The target is a DUF2508 family protein from Eubacteriales.

Target sequence: MHLPLEGIAGTVSKIYHQILNVPYPQTEDEKLISSIKAAHSDWQRAEAMFHEVIDPDLIDYTIYDVLARKAKYTYLLKLAKSKGLDLDHKETASHG

Starting binder: SPLKGMKLSDETVDSALQAFDDASDAPREALKMKSPKDAMALLREAKKTIQSVIAILEAVDLEEYKDLLEAQQPQEKAVNKLLKYFDKKDKAMN

Backbone model:
């Protein structure tokens, strides 16, 4: 494990403190939240295709695609909850 | 099985999720292709990937991965249905 800190020099500490108040690059938690948003969007897109499909030979595919993307979204939400992530305002606006 | 009960590393879970994403994109890519044979080849590779993930998760057999496994199974079914669609198109072209 390593911090991005350059050590304990006084001047570096002051600049680093100001930099730390700026949003830090993606963490594992932020990556998971981003994946949840992407999975939700993928589920919405799969549902749109199911509603638009005309070719009867494609209907079964679209049904299973919706189920798969919903299941991935649900899994990622459960994973985030098991890790104790705060999902109130970071995860989705479409919670509904 | 030597995998039974083995907690997967975060890296392995991330790899399984990446495999899901890659295999999820294959149907959308296949539907854009002009050649049913090319579409089926892409889908067969996606199916191999999904089946490998399913086999690992089934062998590990831990409750904490059950939902991840349950996501992969409908995806395999989606790929199988699309393979049948393209097989039908390929036969109609011949």
């Amino acid at each position: 494990m390593h911090l991005p800190l350059e050590g304990i020099a006084g001047t570096v500490s002051k600049i680093y403190h100001q930099i730390l108040n700026v949003p830090y690059p993606q963490t594992e938690d932020e990556k998971l939240i981003s994946s949840i948003k992407a999975a939700h969007s993928d589920w919405q897109r799969a549902e749109a295709m199911f509603h638009e499909v005309i070719d009867p030979d494609l209907i079964d595919y679209t049904i299973y695609d919706v189920l798969a993307r919903k299941a991935k979204y649900t899994y990622l939400l459960k994973l985030a909850k098991s890790k104790g992530l705060d999902l109130d305002h970071k995860e989705t606006a479409s919670h509904g | 099985s030597p995998l039974k009960g083995m907690k997967l590393s975060d890296e392995t879970v991330d790899s399984a999720l990446q495999a899901f994403d890659d295999a999820s994109d294959a149907p959308r890519e296949a539907l854009k292709m002009k050649s049913p044979k090319d579409a089926m080849a892409l889908l067969r590779e996606a199916k191999k990937t999904i089946q490998s993930v399913i086999a690992i998760l089934e062998a590990v057999d831990l409750e904490e991965y059950k939902d991840l496994l349950e996501a992969q199974q409908p995806q395999e079914k989606a790929v199988n249905k699309l393979l049948k669609y393209f097989d039908k198109k390929d036969k109609a072209m011949n």

All structures and binding changes here came from a computational model judging predicted interfaces, and none was measured.

In round 1, L68V/L82M appeared to have no real effect on predicted binding. The binder's Val68 rested against the target's Tyr75 as leucine had, while Met82 kept the target's Tyr61 and also reached Leu58. Elsewhere, binder Asp25 gained a salt bridge to target Arg69, but binder Phe20 lost target Ala68 and Lys72. Gains and losses may have cancelled, and the starting design remained the current lead.

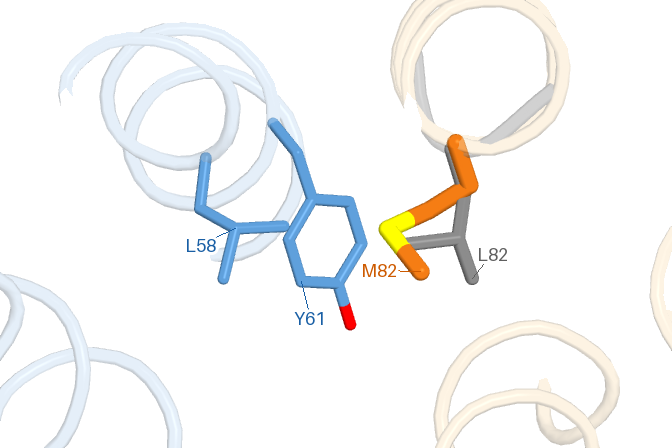
L82M beside target Leu58 and Tyr61, with the old side chain in gray, the new one in orange and target residues in blue. Here and below, any dashes link polar atoms that lie close in one sampled model; the text goes by what most predictions agree on, which may be fewer bonds.

In round 2, the L17Q/P74N variant far outperformed the current lead in predicted binding and replaced it. Gln17 only grazed the target's Lys72, Tyr75 and Leu76, whereas leucine had sat firmly against the latter two. Asn74 kept proline's contacts with target Leu67 and Ala68. Nearby, binder Glu70 picked up target Ala71 and binder Ala71 picked up target Lys72, although binder Arg28 lost its salt bridge to target Asp42. Proline disrupts helical hydrogen bonding, so removing it plausibly let the binder's third helix seat better, but neither swap was tested alone.

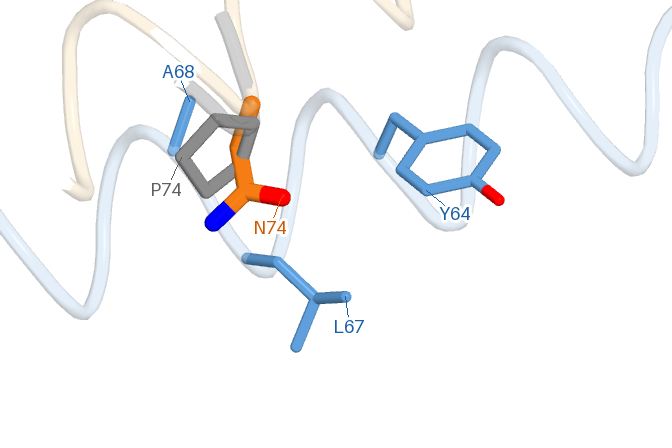
P74N with target Tyr64, Leu67 and Ala68.

According to the prediction, round 3's A71V/N74F made the binder much worse at holding the target. The binder's Ala71 had nestled against target Ala71 and Lys72, but valine merely brushed Leu67. Phe74 met target Phe50, Ile63, Val66 and Leu67 in a different overall pose. The added bulk probably did not fit the original arrangement.

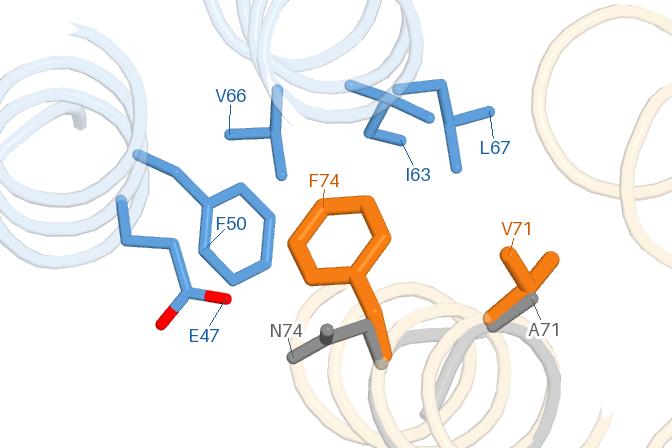
A71V/N74F with target Phe50, Ile63, Val66 and Leu67.

In round 4, the modelled interaction of L68D/K77E lost strength against the current lead. The new residues still touched target Tyr75 and Tyr64, respectively, but the salt bridge from binder Lys81 to target Asp60 disappeared. Aspartate is a poor replacement for leucine against an aromatic ring, and Glu77 brought negative charge toward an acidic stretch of the target, so either could have hurt.

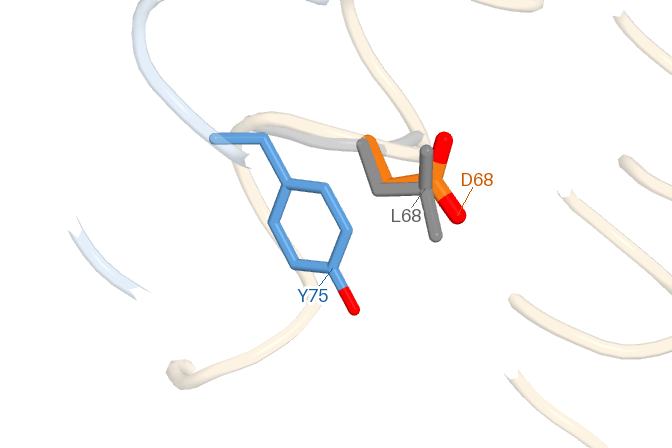
L68D beside target Tyr75.

F20R/K81E, in round 5, appeared to impair predicted binding. The binder's Phe20 had lain against target Ala68 and Lys72, while arginine lost the alanine and put a positive charge beside the lysine. Glu81 kept its contacts with target Asp60, Tyr61 and Tyr64, but faced Asp60 with a like charge where there had been a salt bridge. Repulsion at both sites was a likely cause.

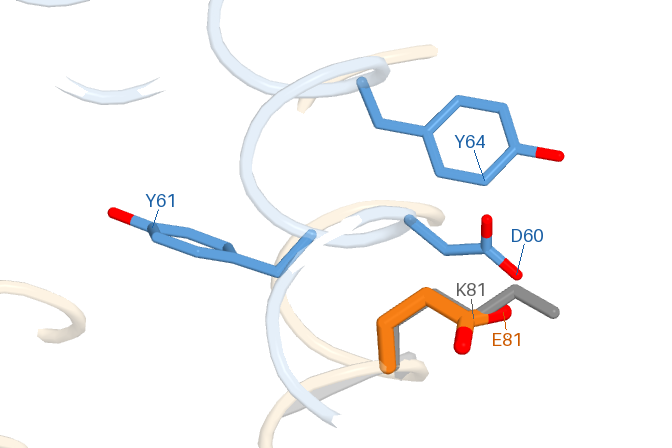
K81E with target Asp60, Tyr61 and Tyr64.

In round 6, D67S/A78H fell far short of the current lead in computed binding, and the model could not place the binder reliably. The binder's Asp67 had touched target Thr74 and Tyr75 and paired with Lys78, while binder Ala78 had tucked against target Tyr61 and Tyr64. Serine gave up the charge and histidine may have crowded the tyrosines, though no new contacts could be trusted.

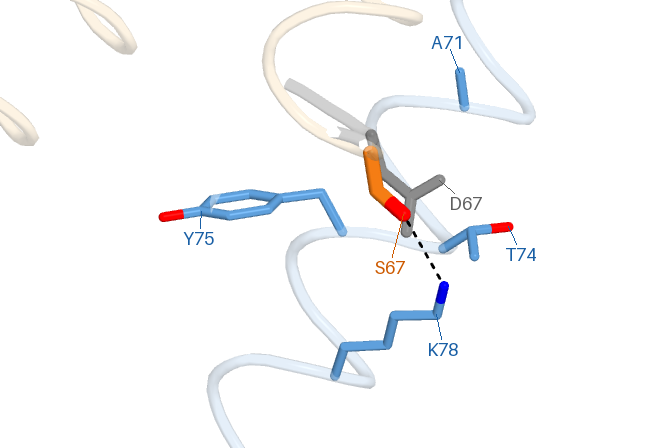
D67S with target Thr74, Tyr75 and Lys78.

The model had round 7's S24H/R28D making the binder worse at holding the target. His24 leaned on target Arg69 and hydrogen-bonded to it, replacing serine's backbone hydrogen bond. Asp28 removed arginine's repulsion with target Arg45 but hardly reached Tyr61 or Arg69. These changes looked harmless, so the contacts did not explain the loss.

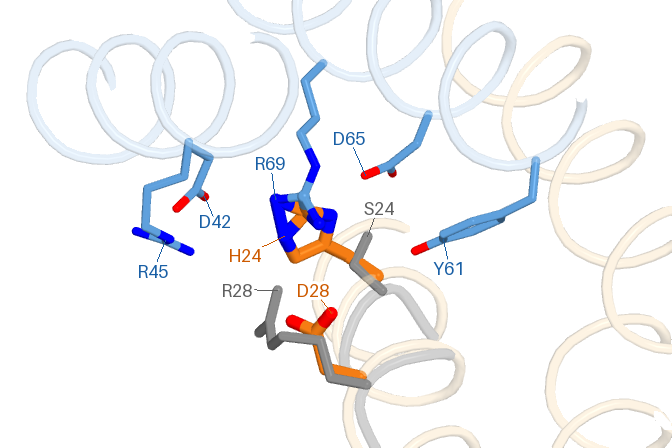
S24H/R28D with target Arg45, Tyr61 and Arg69.

In round 8, the predicted interaction of D21E/L68Y lost a great deal of strength. Glu21 preserved the salt bridge to target Lys72 and Tyr68 stayed against target Tyr75, but binder Phe20 slipped off target Ala68. Both side chains had grown and may have nudged the helices, though the contact change was small for such a drop.

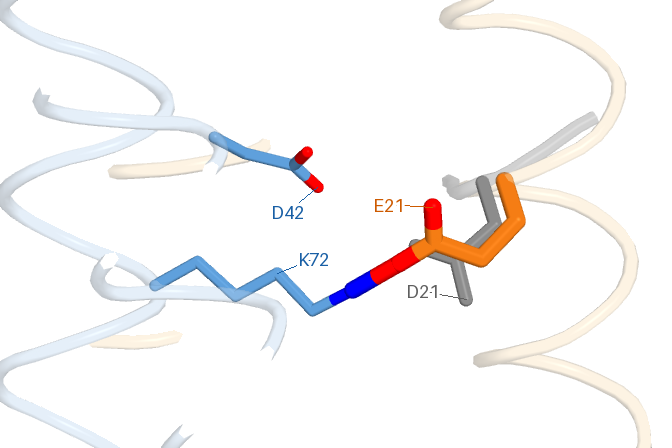
D21E with target Asp42 and Lys72.

Q17L/R28E, in round 9, appeared to improve predicted binding and became the current lead. The restored Leu17 fitted against target Lys72, Tyr75 and Leu76, which glutamine had only skimmed, and binder Val13 joined in at Tyr75. Glu28 made little contact beyond a light touch on target Arg69, but the repulsion with Arg45 was gone. Binder Ser24 lost its backbone hydrogen bond to Arg69. Better hydrophobic packing and charge relief could both have contributed.

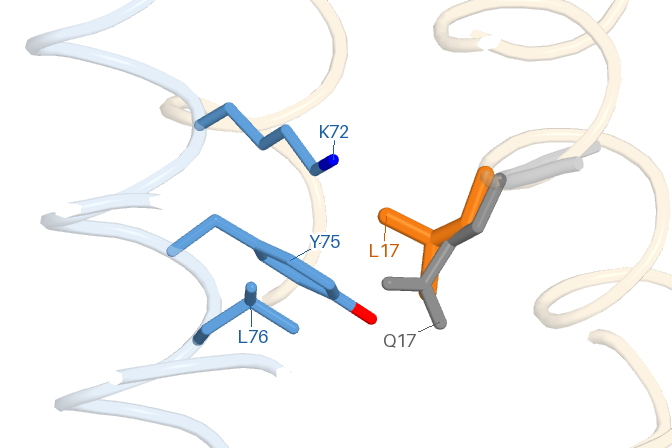
Q17L with target Lys72, Tyr75 and Leu76.

In round 10, S24N/P27G roughly paralleled the current lead in modelled binding and was not kept. Asn24 made fuller contact with target Arg69 than serine had. Gly27 gave up proline's contact with target Tyr61, but binder Leu31 moved against that ring, perhaps compensating.

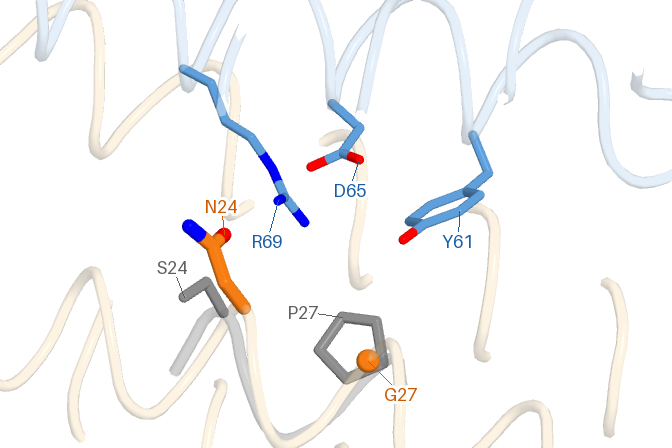
S24N/P27G with target Tyr61, Asp65 and Arg69.

By the prediction, round 11's F20M/E28D left the binder worse at holding the target. The binder's Phe20 had spanned target Ala68, Arg69 and Lys72, but methionine retained only Lys72. Position 28 traded a faint touch on target Arg69 for one on Tyr61. Losing the broad ring seemed the likelier cause, although Asp28 had also featured in round 7's decline.

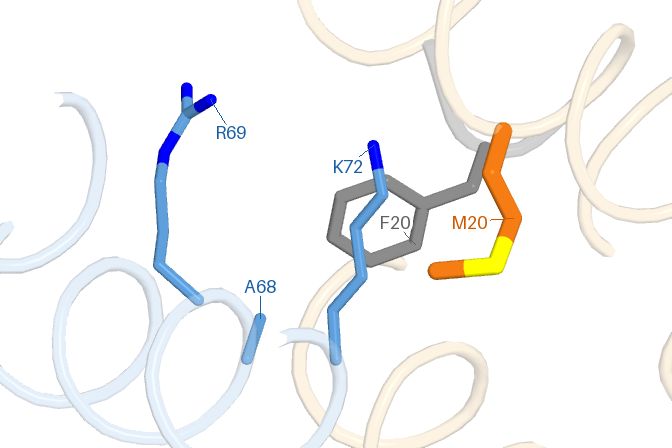
F20M with target Ala68, Arg69 and Lys72.

In round 12, the computed interaction of E64D/L68Y was far weaker than the current lead's. Position 64 stayed at the fringe of target Tyr75, and position 68 stayed against it. Despite small gains elsewhere, binder Val13 lost target Tyr75, Phe20 lost Ala68, and Asp67 lost Thr74. Tyr68 had again accompanied a large drop and a displaced Phe20, making it the stronger suspect.

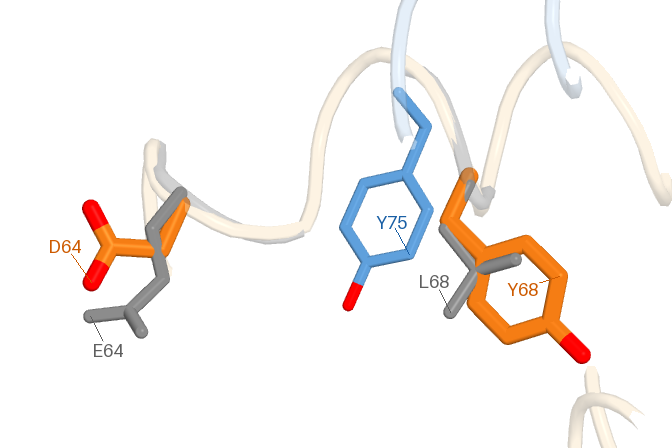
E64D/L68Y beside target Tyr75.

S24N/L62E, in round 13, appeared to weaken predicted binding. Asn24 again settled against target Arg69, while binder position 62, in a loop, had no stable target contact before or after. The contacts offered no explanation. Since Asn24 had been tolerated in round 10, Glu62 may have disturbed the binder's own fold.

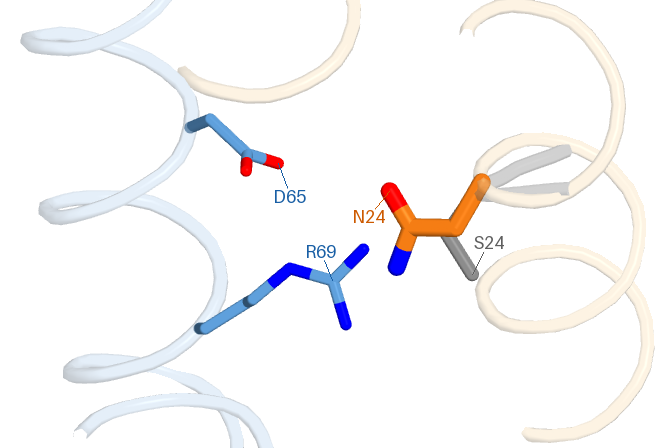
S24N with target Asp65 and Arg69.

In round 14, L17Y/Q75W badly underperformed the current lead in predicted binding. Tyr17 kept leucine's contacts with target Lys72, Tyr75 and Leu76, and Trp75 only grazed target Ala68, like glutamine before it. Some peripheral contacts formed, but binder Val13 lost target Tyr75 and binder Phe20 lost Ala68. The larger rings may have pried those neighbors away.

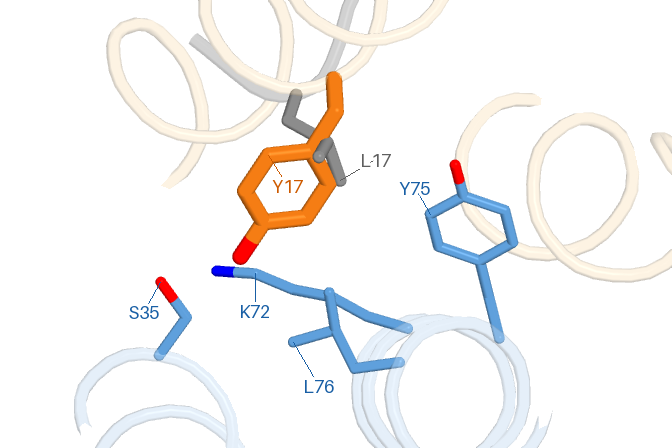
L17Y with target Lys72, Tyr75 and Leu76.

The prediction for round 15 was that Y65V/Q75K made the binder much worse at holding the target. Both positions went from marginal to real contact, with Val65 against target Tyr75 and Lys75 touching target Ala68 and forming a salt bridge to Asp65. However, the pose shifted, and binder Leu17, Asp67 and Glu70 lost target Leu76, Thr74 and Ala71, respectively. The new contacts apparently did not repay that disruption.

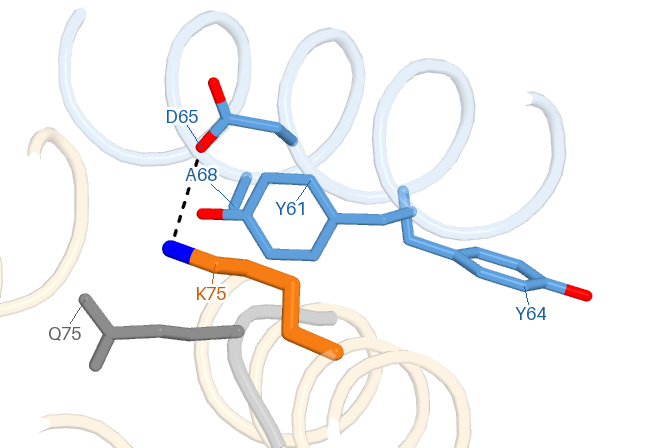
Q75K with target Asp65 and Ala68.

In round 16, the modelled interaction of S24G/L68F kept about the strength of the current lead, which stayed in place. Gly24 recovered the backbone hydrogen bond to target Arg69, and Phe68 took over leucine's contact with target Tyr75. Binder Tyr65 also closed on that ring, and binder Asp10 paired with target Lys83. An aromatic ring could evidently fit at 68, suggesting that tyrosine's hydroxyl was the earlier problem, though the partner swaps differed.

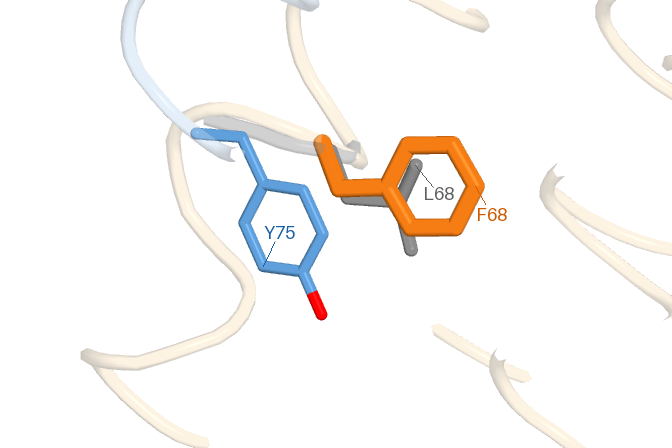
L68F beside target Tyr75.

S24D/A78V, in round 17, appeared to impair computed binding. Asp24 turned a slight contact with target Arg69 into a salt bridge, but also sat near the target's acidic Asp42 and Asp65. Val78 added target Asp65 to alanine's contacts with Tyr61 and Tyr64, and binder Leu31 replaced Pro27 against Tyr61. Repulsion, crowding or both may have outweighed the new bridge.

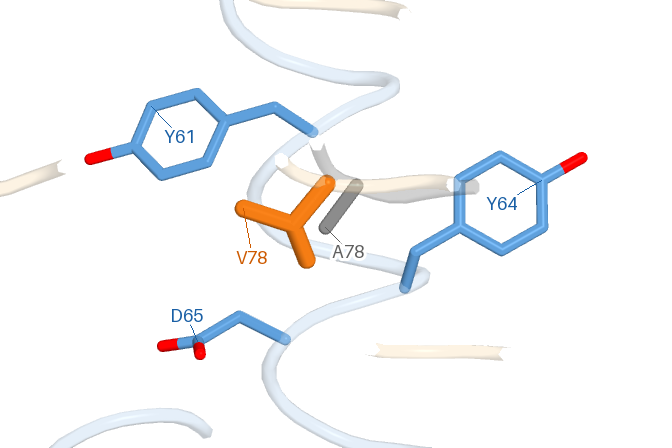
A78V with target Tyr61, Tyr64 and Asp65.

In round 18, A71R/K77M trailed far behind the current lead in predicted binding, with no dependable pose. The binder's Ala71 had fitted closely against target Ala71 and Lys72, and binder Lys77 had lain along target Tyr64. A long, positive arginine in that tight spot beside a lysine was the likelier culprit, consistent with the poor result when valine occupied it.

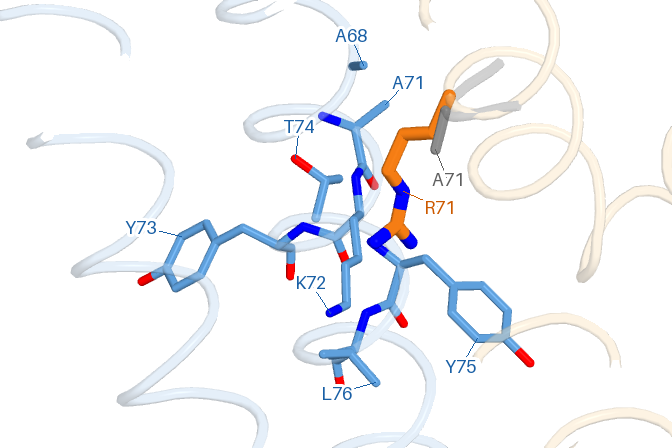
A71R with target Ala71, Lys72 and Tyr75.

According to the model, round 19's D21W/Q75Y made the binder far worse at holding the target. Trp21 touched target Lys72 but could not replace aspartate's salt bridge, and Tyr75 of the binder pressed more closely on target Ala68 than glutamine had. Binder Ser24 gained hydrogen bonding to target Arg69, but Leu17 lost target Leu76 and Phe20 lost Ala68. The missing charge pair and added bulk were both plausible causes.

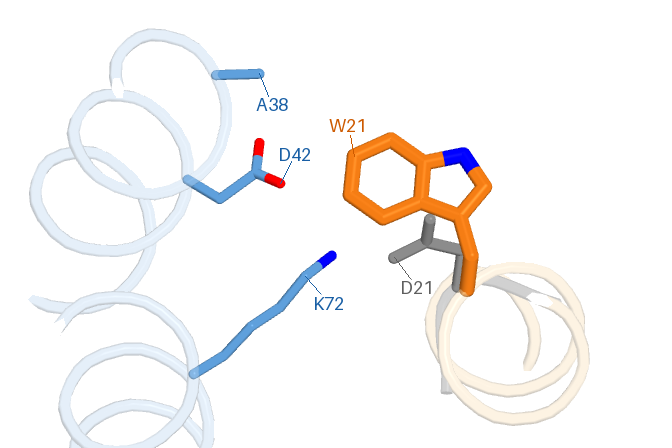
D21W with target Ala38, Asp42 and Lys72.

The best design overall came from round 9 and differed from the start only by R28E/P74N, since position 17 had returned to leucine. It was predicted to bind far better than the starting design, with a confidently modelled interface.

Final binder: SPLKGMKLSDETVDSALQAFDDASDAPEEALKMKSPKDAMALLREAKKTIQSVIAILEAVDLEEYKDLLEAQQNQEKAVNKLLKYFDKKDKAMN

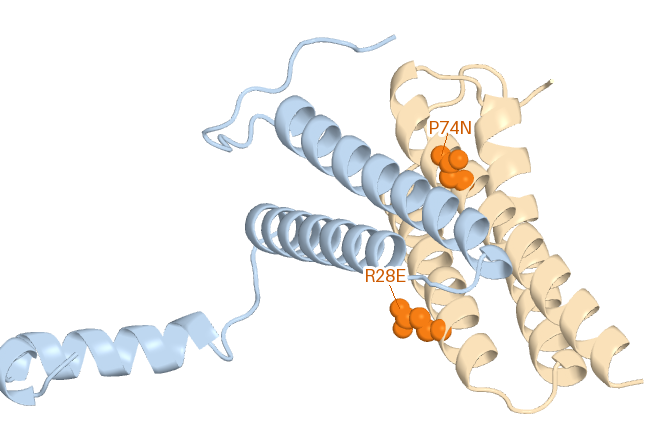
The final complex, with the target in pale blue, the binder in pale orange and the side chains changed from the start as orange spheres.

Because the swaps came in pairs, preferences at single positions remained inferences. The predictions favored a binder whose first and third helices covered the target's helical face from Asp57 to Lys78. Around target Tyr75, they favored nonpolar binder residues: Val13, Leu17 and Leu68, with valine or phenylalanine tolerated at 68. They also favored Phe20 across target Ala68, Arg69 and Lys72, small alanines at binder positions 71 and 78, and asparagine rather than proline at 74. Binder Lys77, Leu82 and Tyr85 covered target Tyr64, Tyr61 and Leu58, respectively.

The favored charges were complementary, with binder Asp21 and Asp67 facing target Lys72 and Lys78, and binder Lys81 and Lys88 facing target Asp60 and Asp57. Glutamate rather than arginine at binder position 28 avoided repulsion with target Arg45. The predictions argued against like-charge pairings, extra bulk at binder positions 71, 74 or 78, tyrosine or aspartate at 68, and replacing Gln75 with lysine or a large aromatic residue. New contacts were of little predicted value when they displaced the established packing.